# Minibinder variants against a Phenylobacterium response regulator

The target is a response regulator from Phenylobacterium sp., possibly a single domain of it.

Target: MPASATPSSAAPAPASPTVVLVDDDVALLQALRFALEIDGFRVVTCETGEQLVEIPLPAEACLVIDFRLSGLDGLAALDDLRRRGVTLPAILITSYASPALHARARCAQAVVLEKPLLGDVLTTCIREVLAPG

Starting binder: DEEEEEEREEALRRLERILELVEEVLEYIRENGGDDDELFEFIRYMKFLVERILRKIDNGDEDFLRRNPDRIEPFYDFISRYLRRILRELRRRR

Structure prediction before any mutation:
Amino acid sequence: MPASATPSSAAPAPASPTVVLVDDDVALLQALRFALEIDGFRVVTCETGEQLVEIPLPAEACLVIDFRLSGLDGLAALDDLRRRGVTLPAILITSYASPALHARARCAQAVVLEKPLLGDVLTTCIREVLAPG
Amino acid sequence: DEEEEEEREEALRRLERILELVEEVLEYIRENGGDDDELFEFIRYMKFLVERILRKIDNGDEDFLRRNPDRIEPFYDFISRYLRRILRELRRRR
């Protein structure tokens, strides 16, 4: 029996990272959910900002929130979560990001991604905000 | 095993049909002067997603089909209906 076990050179794979995806366009939600699941993410979907603030959130996840939602807009929903002590990394998706919107997003600790989401920019951003350090 | 190969081939055919439809929508938008708007860029994003899925299948990374057997049909249905509706609306404006 060898005296030394090689330390695991493959650290245990982290559990599938979770994305909480919020968009009121159901067809888009289904497409993005499938794409993210193909890339190895576990996906929870919400159709409204109200749903986002009501569901139990995973302990570790990335929030991906469309700014323009019917009812409670995406940044207002995120602000509500932050007031409740939620510190999950967040990505805000918008068609237009004024300097005022950038300032609000910074205060809510959200990364802003402007549409169009060319290439794999969303997946890259999700992995970056989930990376340690 | 033979059942898994049939599911793989069916998924490929559906994804290729979606890609053809995506290209048709993109071409129509481009020909009608809308290629710098939000819709055009979103459809380009859909194209990228479909191409990534096809690439995973081509590389033999087929575990996602087993893990998500109930997702291919809804994905195809929603996206193809969405793209066909968009194309009809664009053609109506001629």

All structures and binding outcomes here were predicted by computer, not measured.

## Helix 3 and the target's Ala27–Glu37 stretch

The binder with Pro69Lys/Arg81Ala was a far stronger predicted hit than the starting design and became the reference, the best design so far. Neither helix 3 position held a steady target contact before or after, though binder Arg71 now packed against target Glu37 and no longer sat near the like charge of target Arg33. Removing a proline may have steadied the helix, but neither swap was tried alone.

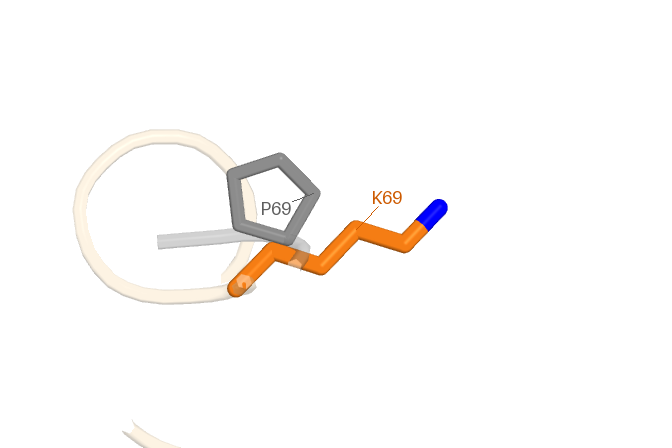
Pro69Lys, with the old binder overlaid on the new pose and no target residue near enough to draw; close-ups show old side chains in gray, new in orange and target residues in blue. Here and below, any dashes link polar atoms that lie close in one sampled model; some don't hold up in repeat predictions, and the text doesn't count them.

Arg71Gln/Phe78Met came next, and predicted binding fell sharply. Arg71 had formed a salt bridge with target Glu37, while Phe78 had rested on target Ala27 and Gln30. The variant had no reliable pose, perhaps because a charge pair and an aromatic contact went together.

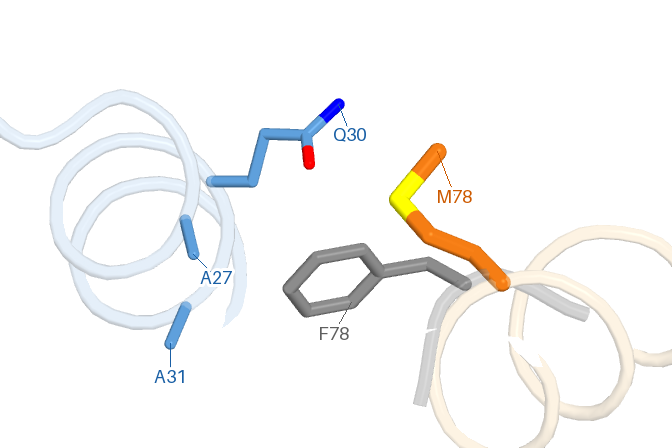
Phe78Met overlaid on the earlier pose, with target Ala27, Gln30 and Ala31.

When Phe78Tyr/Tyr82Leu was introduced, the modelled complex was much weaker, with no dependable placement. Both original rings had touched target Ala27, whose small methyl group may be best covered by broad, nonpolar faces.

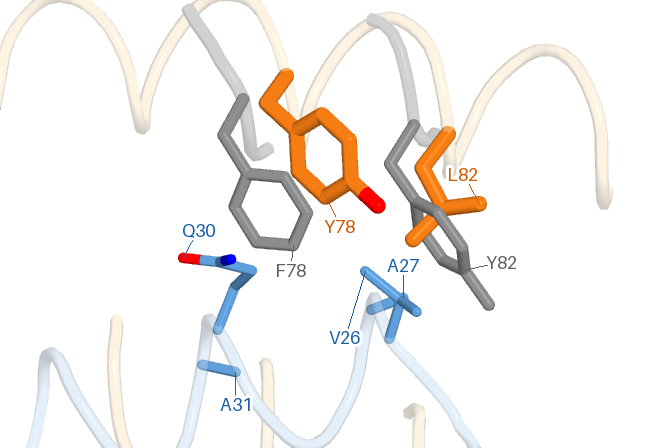
Phe78Tyr/Tyr82Leu near target Val26, Ala27, Gln30 and Ala31.

Phe75Leu/Phe78Tyr also gave a far weaker predicted hit than the reference, and its pose was uncertain. Phe75 had lain against target Phe34. Leucine offers less surface to that ring, although the added hydroxyl at 78 could equally be responsible.

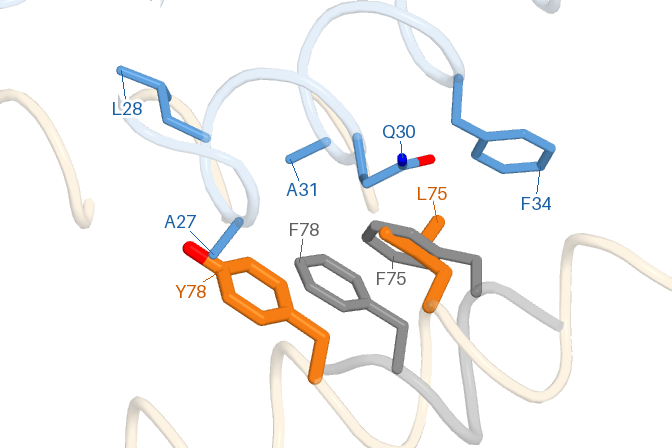
Phe75Leu/Phe78Tyr near target Ala27, Leu28, Gln30, Ala31 and Phe34.

## Helix 2 and the contacts around target Ile38

The swaps Glu6Arg/Arg52Lys brought a large improvement in predicted binding, and this variant became the reference. Position 6, in helix 1, made no lasting target contact with either residue. In helix 2, Arg52 had paired with target Asp39, whereas Lys52 bridged both Asp39 and Asp120 and packed on target Ile38. Lysine's charged tip and flexible hydrocarbon stem plausibly suit that mixed site, though Arg6 may have contributed indirectly.

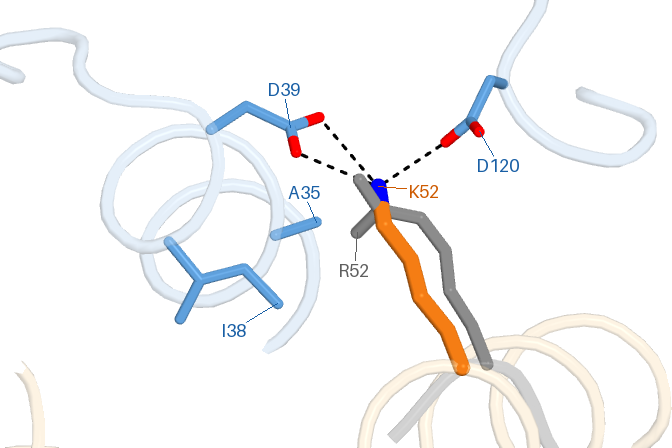
Arg52Lys with target Ala35, Ile38, Asp39 and Asp120.

With Glu41Ile/Phe42Ile, the predicted complex was much weaker and the binder shifted. Ile41 kept the glutamate's contact with target Pro116 and added Lys115. Phe42, however, had covered target Ala27, Leu28 and Ala31, while Ile42 only grazed Asp25. A shorter, branched side chain probably could not span that hydrophobic patch.

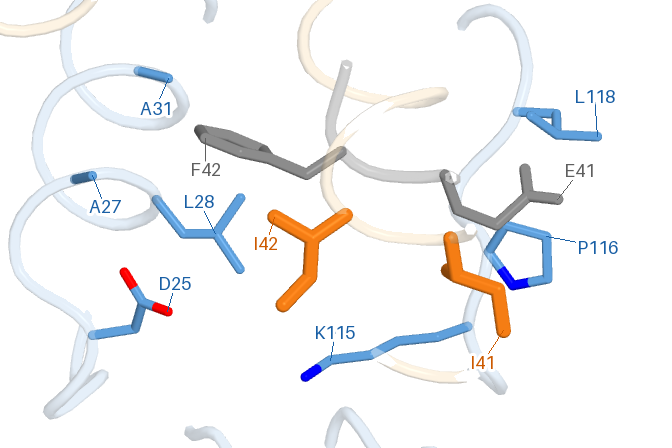
Glu41Ile/Phe42Ile among target Asp25, Ala27, Leu28, Ala31, Lys115, Pro116 and Leu118.

The binder carrying Phe48Leu/Asn68Phe was predicted to bind far less well. In helix 3, Phe68 reached target Phe34, Glu37 and Ile38, where asparagine had only brushed Ile38. In helix 2, Leu48 met target Leu118 instead of Gly119 and Asp120, and binder Glu38 lost its hydrogen bond to target Ser95. The new packing apparently did not make up for the contacts displaced.

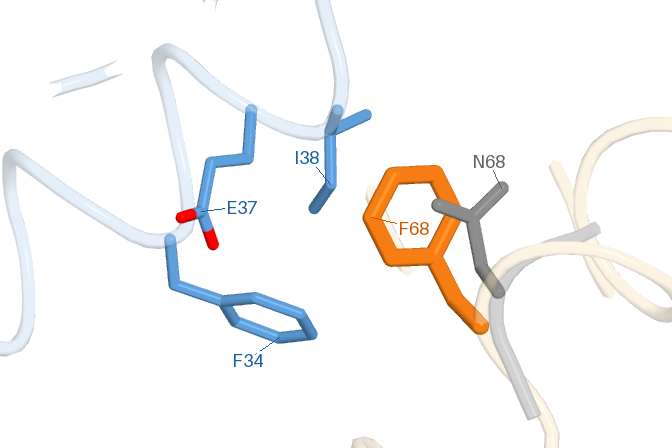
Asn68Phe against target Phe34, Glu37 and Ile38.

For Tyr45Phe/Phe64His, the computed outcome was a steep decline. Position 45, in helix 2, kept target Leu32 and added Ala31, while position 64, in helix 3, stayed on target Ile38. Binder Arg71 came off target Phe34. Polar histidine may suit isoleucine poorly, but these modest contact changes hardly explain the size of the drop.

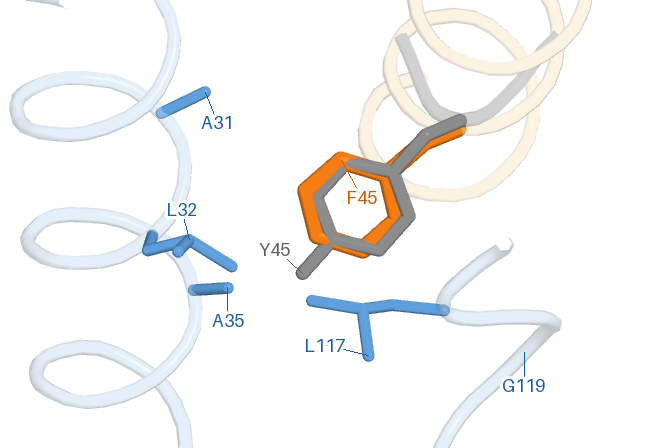
Tyr45Phe near target Ala31, Leu32, Ala35, Leu117 and Gly119.

Introducing Leu49Met/Lys52Asp left the modelled complex far weaker. Met49 sat on target Ala31 and Ala35 just as leucine had. Asp52 gave up both salt bridges and put a negative charge beside target Asp39, making repulsion the likelier cause. Binder Lys56 picked up Asp39, but Arg71 lost its bridge to target Glu37.

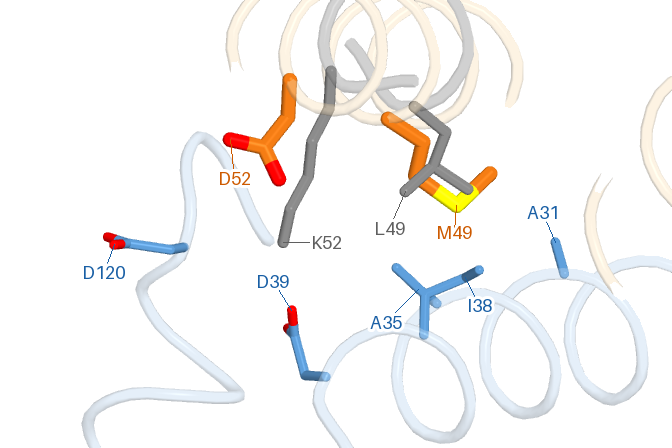
Leu49Met/Lys52Asp with target Ala31, Ala35, Ile38, Asp39 and Asp120.

Phe42Ala/Arg71Met made a much weaker predicted hit than the reference. Ala42 scarcely reached target Asp25 and Leu28, leaving binder Tyr45 to take up part of the vacated patch. Met71 kept arginine's packing on target Phe34 and Glu37 and added Ile38, but could not form the salt bridge. Either loss might account for the result.

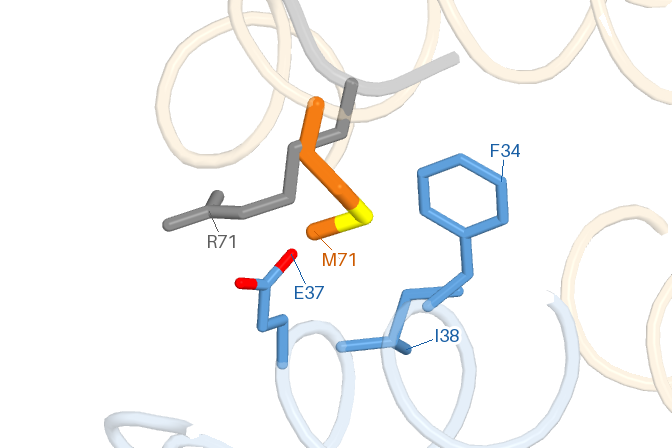
Arg71Met beside target Phe34, Glu37 and Ile38.

Predicted binding dropped heavily after Lys52Met/Phe75Met, and no convincing pose emerged. Methionine lacks both the charge that had paired with target Asp39 and Asp120 and the ring that had met target Phe34, so hydrophobicity alone seems insufficient for at least one of these sites.

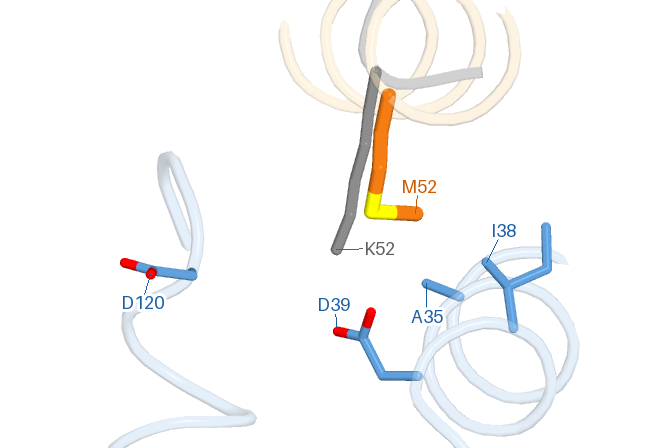
Lys52Met near target Ala35, Ile38, Asp39 and Asp120.

When Glu41Arg/Phe64Ile went in, the predicted complex was weaker, though less drastically. Arg41 and Ile64 only skimmed target Pro116 and Ile38, respectively, where the original residues had packed. The binder moved and Phe42 left target Ala31, suggesting that these outer contacts help keep it seated.

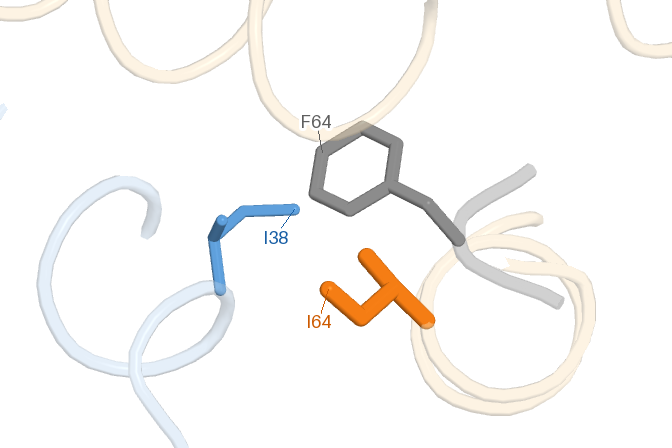
Phe64Ile beside target Ile38.

The Leu49Phe/Phe64Asp binder was a far weaker predicted hit, with no trustworthy pose. A phenyl ring may be too bulky where leucine had fitted over target Ala31 and Ala35, and aspartate is an unlikely partner for the nonpolar target Ile38.

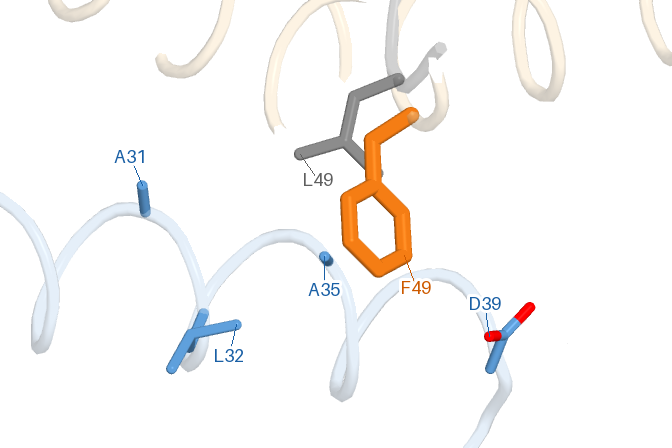
Leu49Phe near target Ala31, Leu32, Ala35 and Asp39.

## Aromatic contacts at the target's 116–120 loop and facing helix

The next swaps were Tyr45Ile/Phe48Leu, and the predicted result was a large decline. Ile45 touched target Leu28 and Leu117 as well as the original Leu32, while Leu48 kept target Gly119 but lost Asp120. The binder shifted, giving up its hydrogen bond to target Ser95. Flat rings may lie better along this loop, since glycine leaves the backbone exposed.

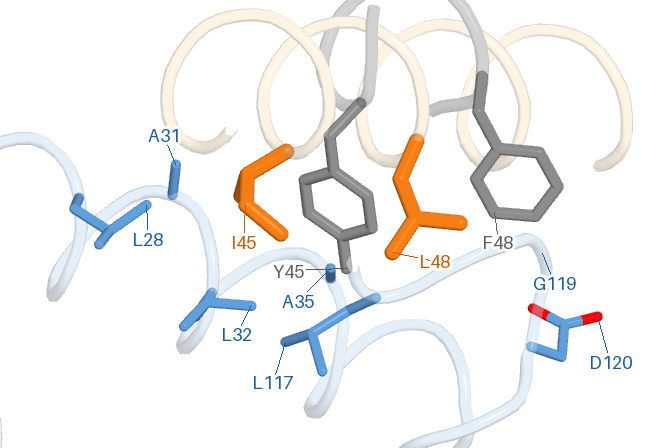
Tyr45Ile/Phe48Leu among target Leu28, Ala31, Leu32, Ala35, Leu117, Gly119 and Asp120.

With Phe48Ser/Phe75Asp, the modelled complex was much weaker and could not be placed with confidence. Small polar groups replaced the rings on target Gly119, Asp120 and Phe34, presumably removing nonpolar packing from both helices at once.

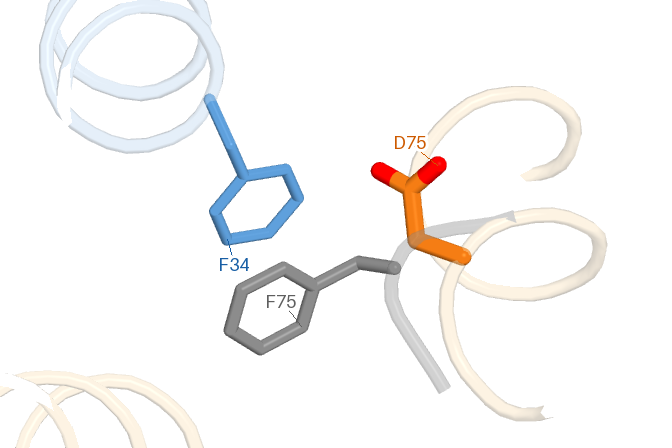
Phe75Asp overlaid on the earlier pose, beside target Phe34.

Phe64Tyr/Arg71Glu produced a far poorer predicted binder than the reference. Tyr64 had only a marginal hold on target Ile38. Glu71 still packed against target Phe34 and Glu37, but the salt bridge became a meeting of like charges, which probably hurt.

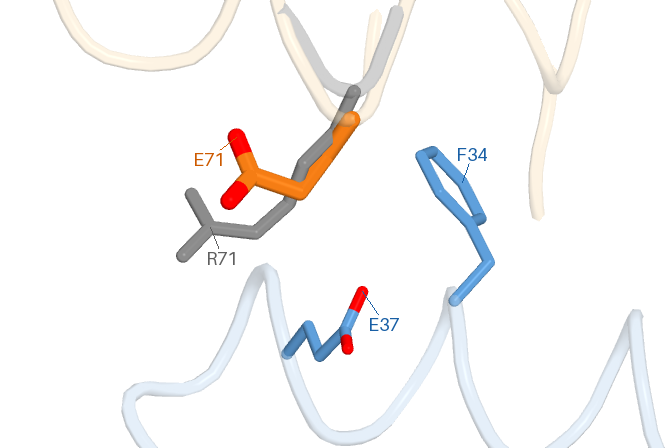
Arg71Glu next to target Phe34 and Glu37.

The outcome of Tyr45Gln/Phe75Ala was a sharp fall in predicted binding, without a credible pose. The rings that had met target Leu32 and Phe34 were both gone. Every variant that replaced Phe75 lost its pose, which suggests an anchoring role, although each carried a second swap.

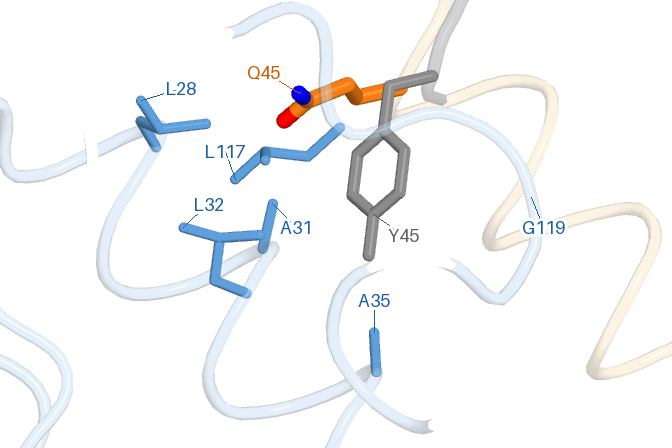
Tyr45Gln near target Leu28, Ala31, Leu32, Ala35, Leu117 and Gly119.

## Along and around helix 3

When Asn68Gln/Phe78Tyr was introduced, the predicted complex was far weaker. The longer Gln68 packed on target Ile38, which asparagine had only brushed. Tyr78 kept target Ala27 and Gln30, but both it and binder Phe42 lost Ala31. All the Tyr78 variants fared badly, so its hydroxyl may be unwelcome here, though it was never tested alone.

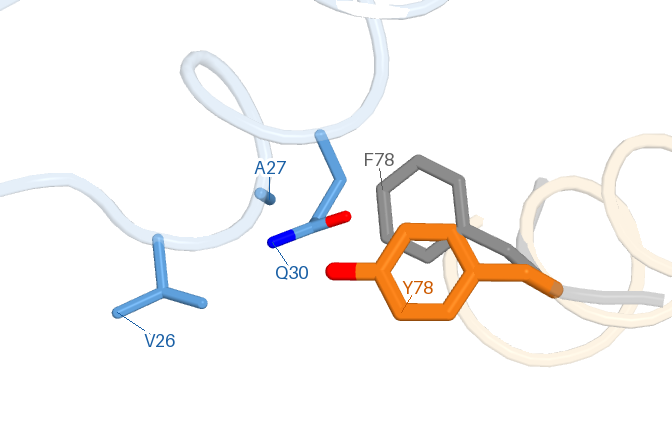
Phe78Tyr, with the old binder overlaid on the new pose, near target Val26, Ala27 and Gln30.

The binder with Asp63Glu/Tyr76Ile was a stronger predicted hit and became the reference. Neither helix 3 position had a steady target contact before or after, and binder Ile72 came off target Phe34, so the contacts do not explain the gain. Glutamate favors helices more than aspartate does, which might have helped.

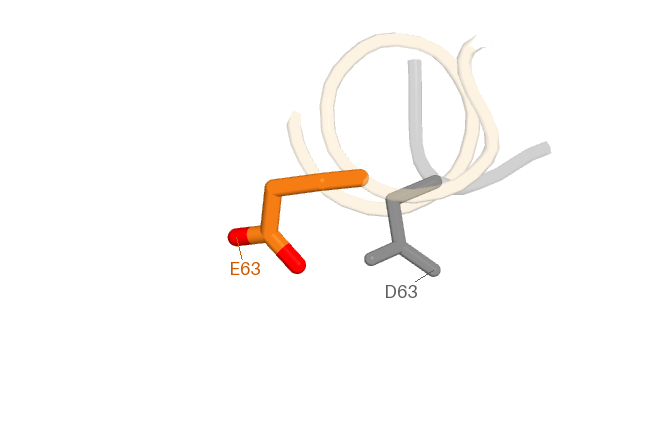
Asp63Glu, with no target residue near enough to draw.

## What the target wants from a binder

The best design carried Glu6Arg/Arg52Lys/Asp63Glu/Pro69Lys/Tyr76Ile/Arg81Ala. It was predicted to bind far better than the start, with a confidently modelled interface.

Final binder: DEEEEREREEALRRLERILELVEEVLEYIRENGGDDDELFEFIRYMKFLVEKILRKIDNGDEEFLRRNKDRIEPFIDFISAYLRRILRELRRRR

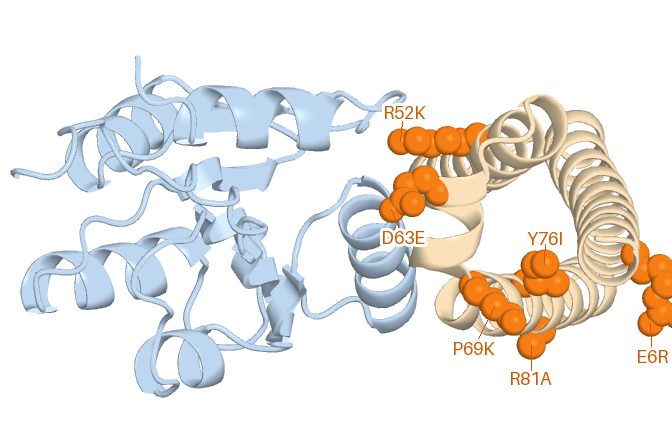
The final complex, with the target in pale blue, the binder in pale orange and side chains that differ from the start as orange spheres.

Because the swaps came in pairs, preferences at single positions remain inferences. On helix 2, the predictions favored Phe42 over target Ala27, Leu28 and Ala31, Tyr45 on target Leu32, and Phe48 along target Gly119 and Asp120. Leucine at 49 suited target Ala31 and Ala35, and Glu41 rested on target Pro116. On helix 3, they favored Phe64 on target Ile38, Phe75 on target Phe34, and Phe78 and Tyr82 around target Ala27.

They also favored positive charges flanking this hydrophobic core, with Lys52 between target Asp39 and Asp120 and Arg71 at target Glu37. The changes to avoid were neutralizing or reversing those charges, shrinking the aromatic side chains, and adding polar groups at 64 or 78. Apart from Lys52, every retained swap lay outside the contact surface, so the predictions favor keeping the core intact and refining the helices around it.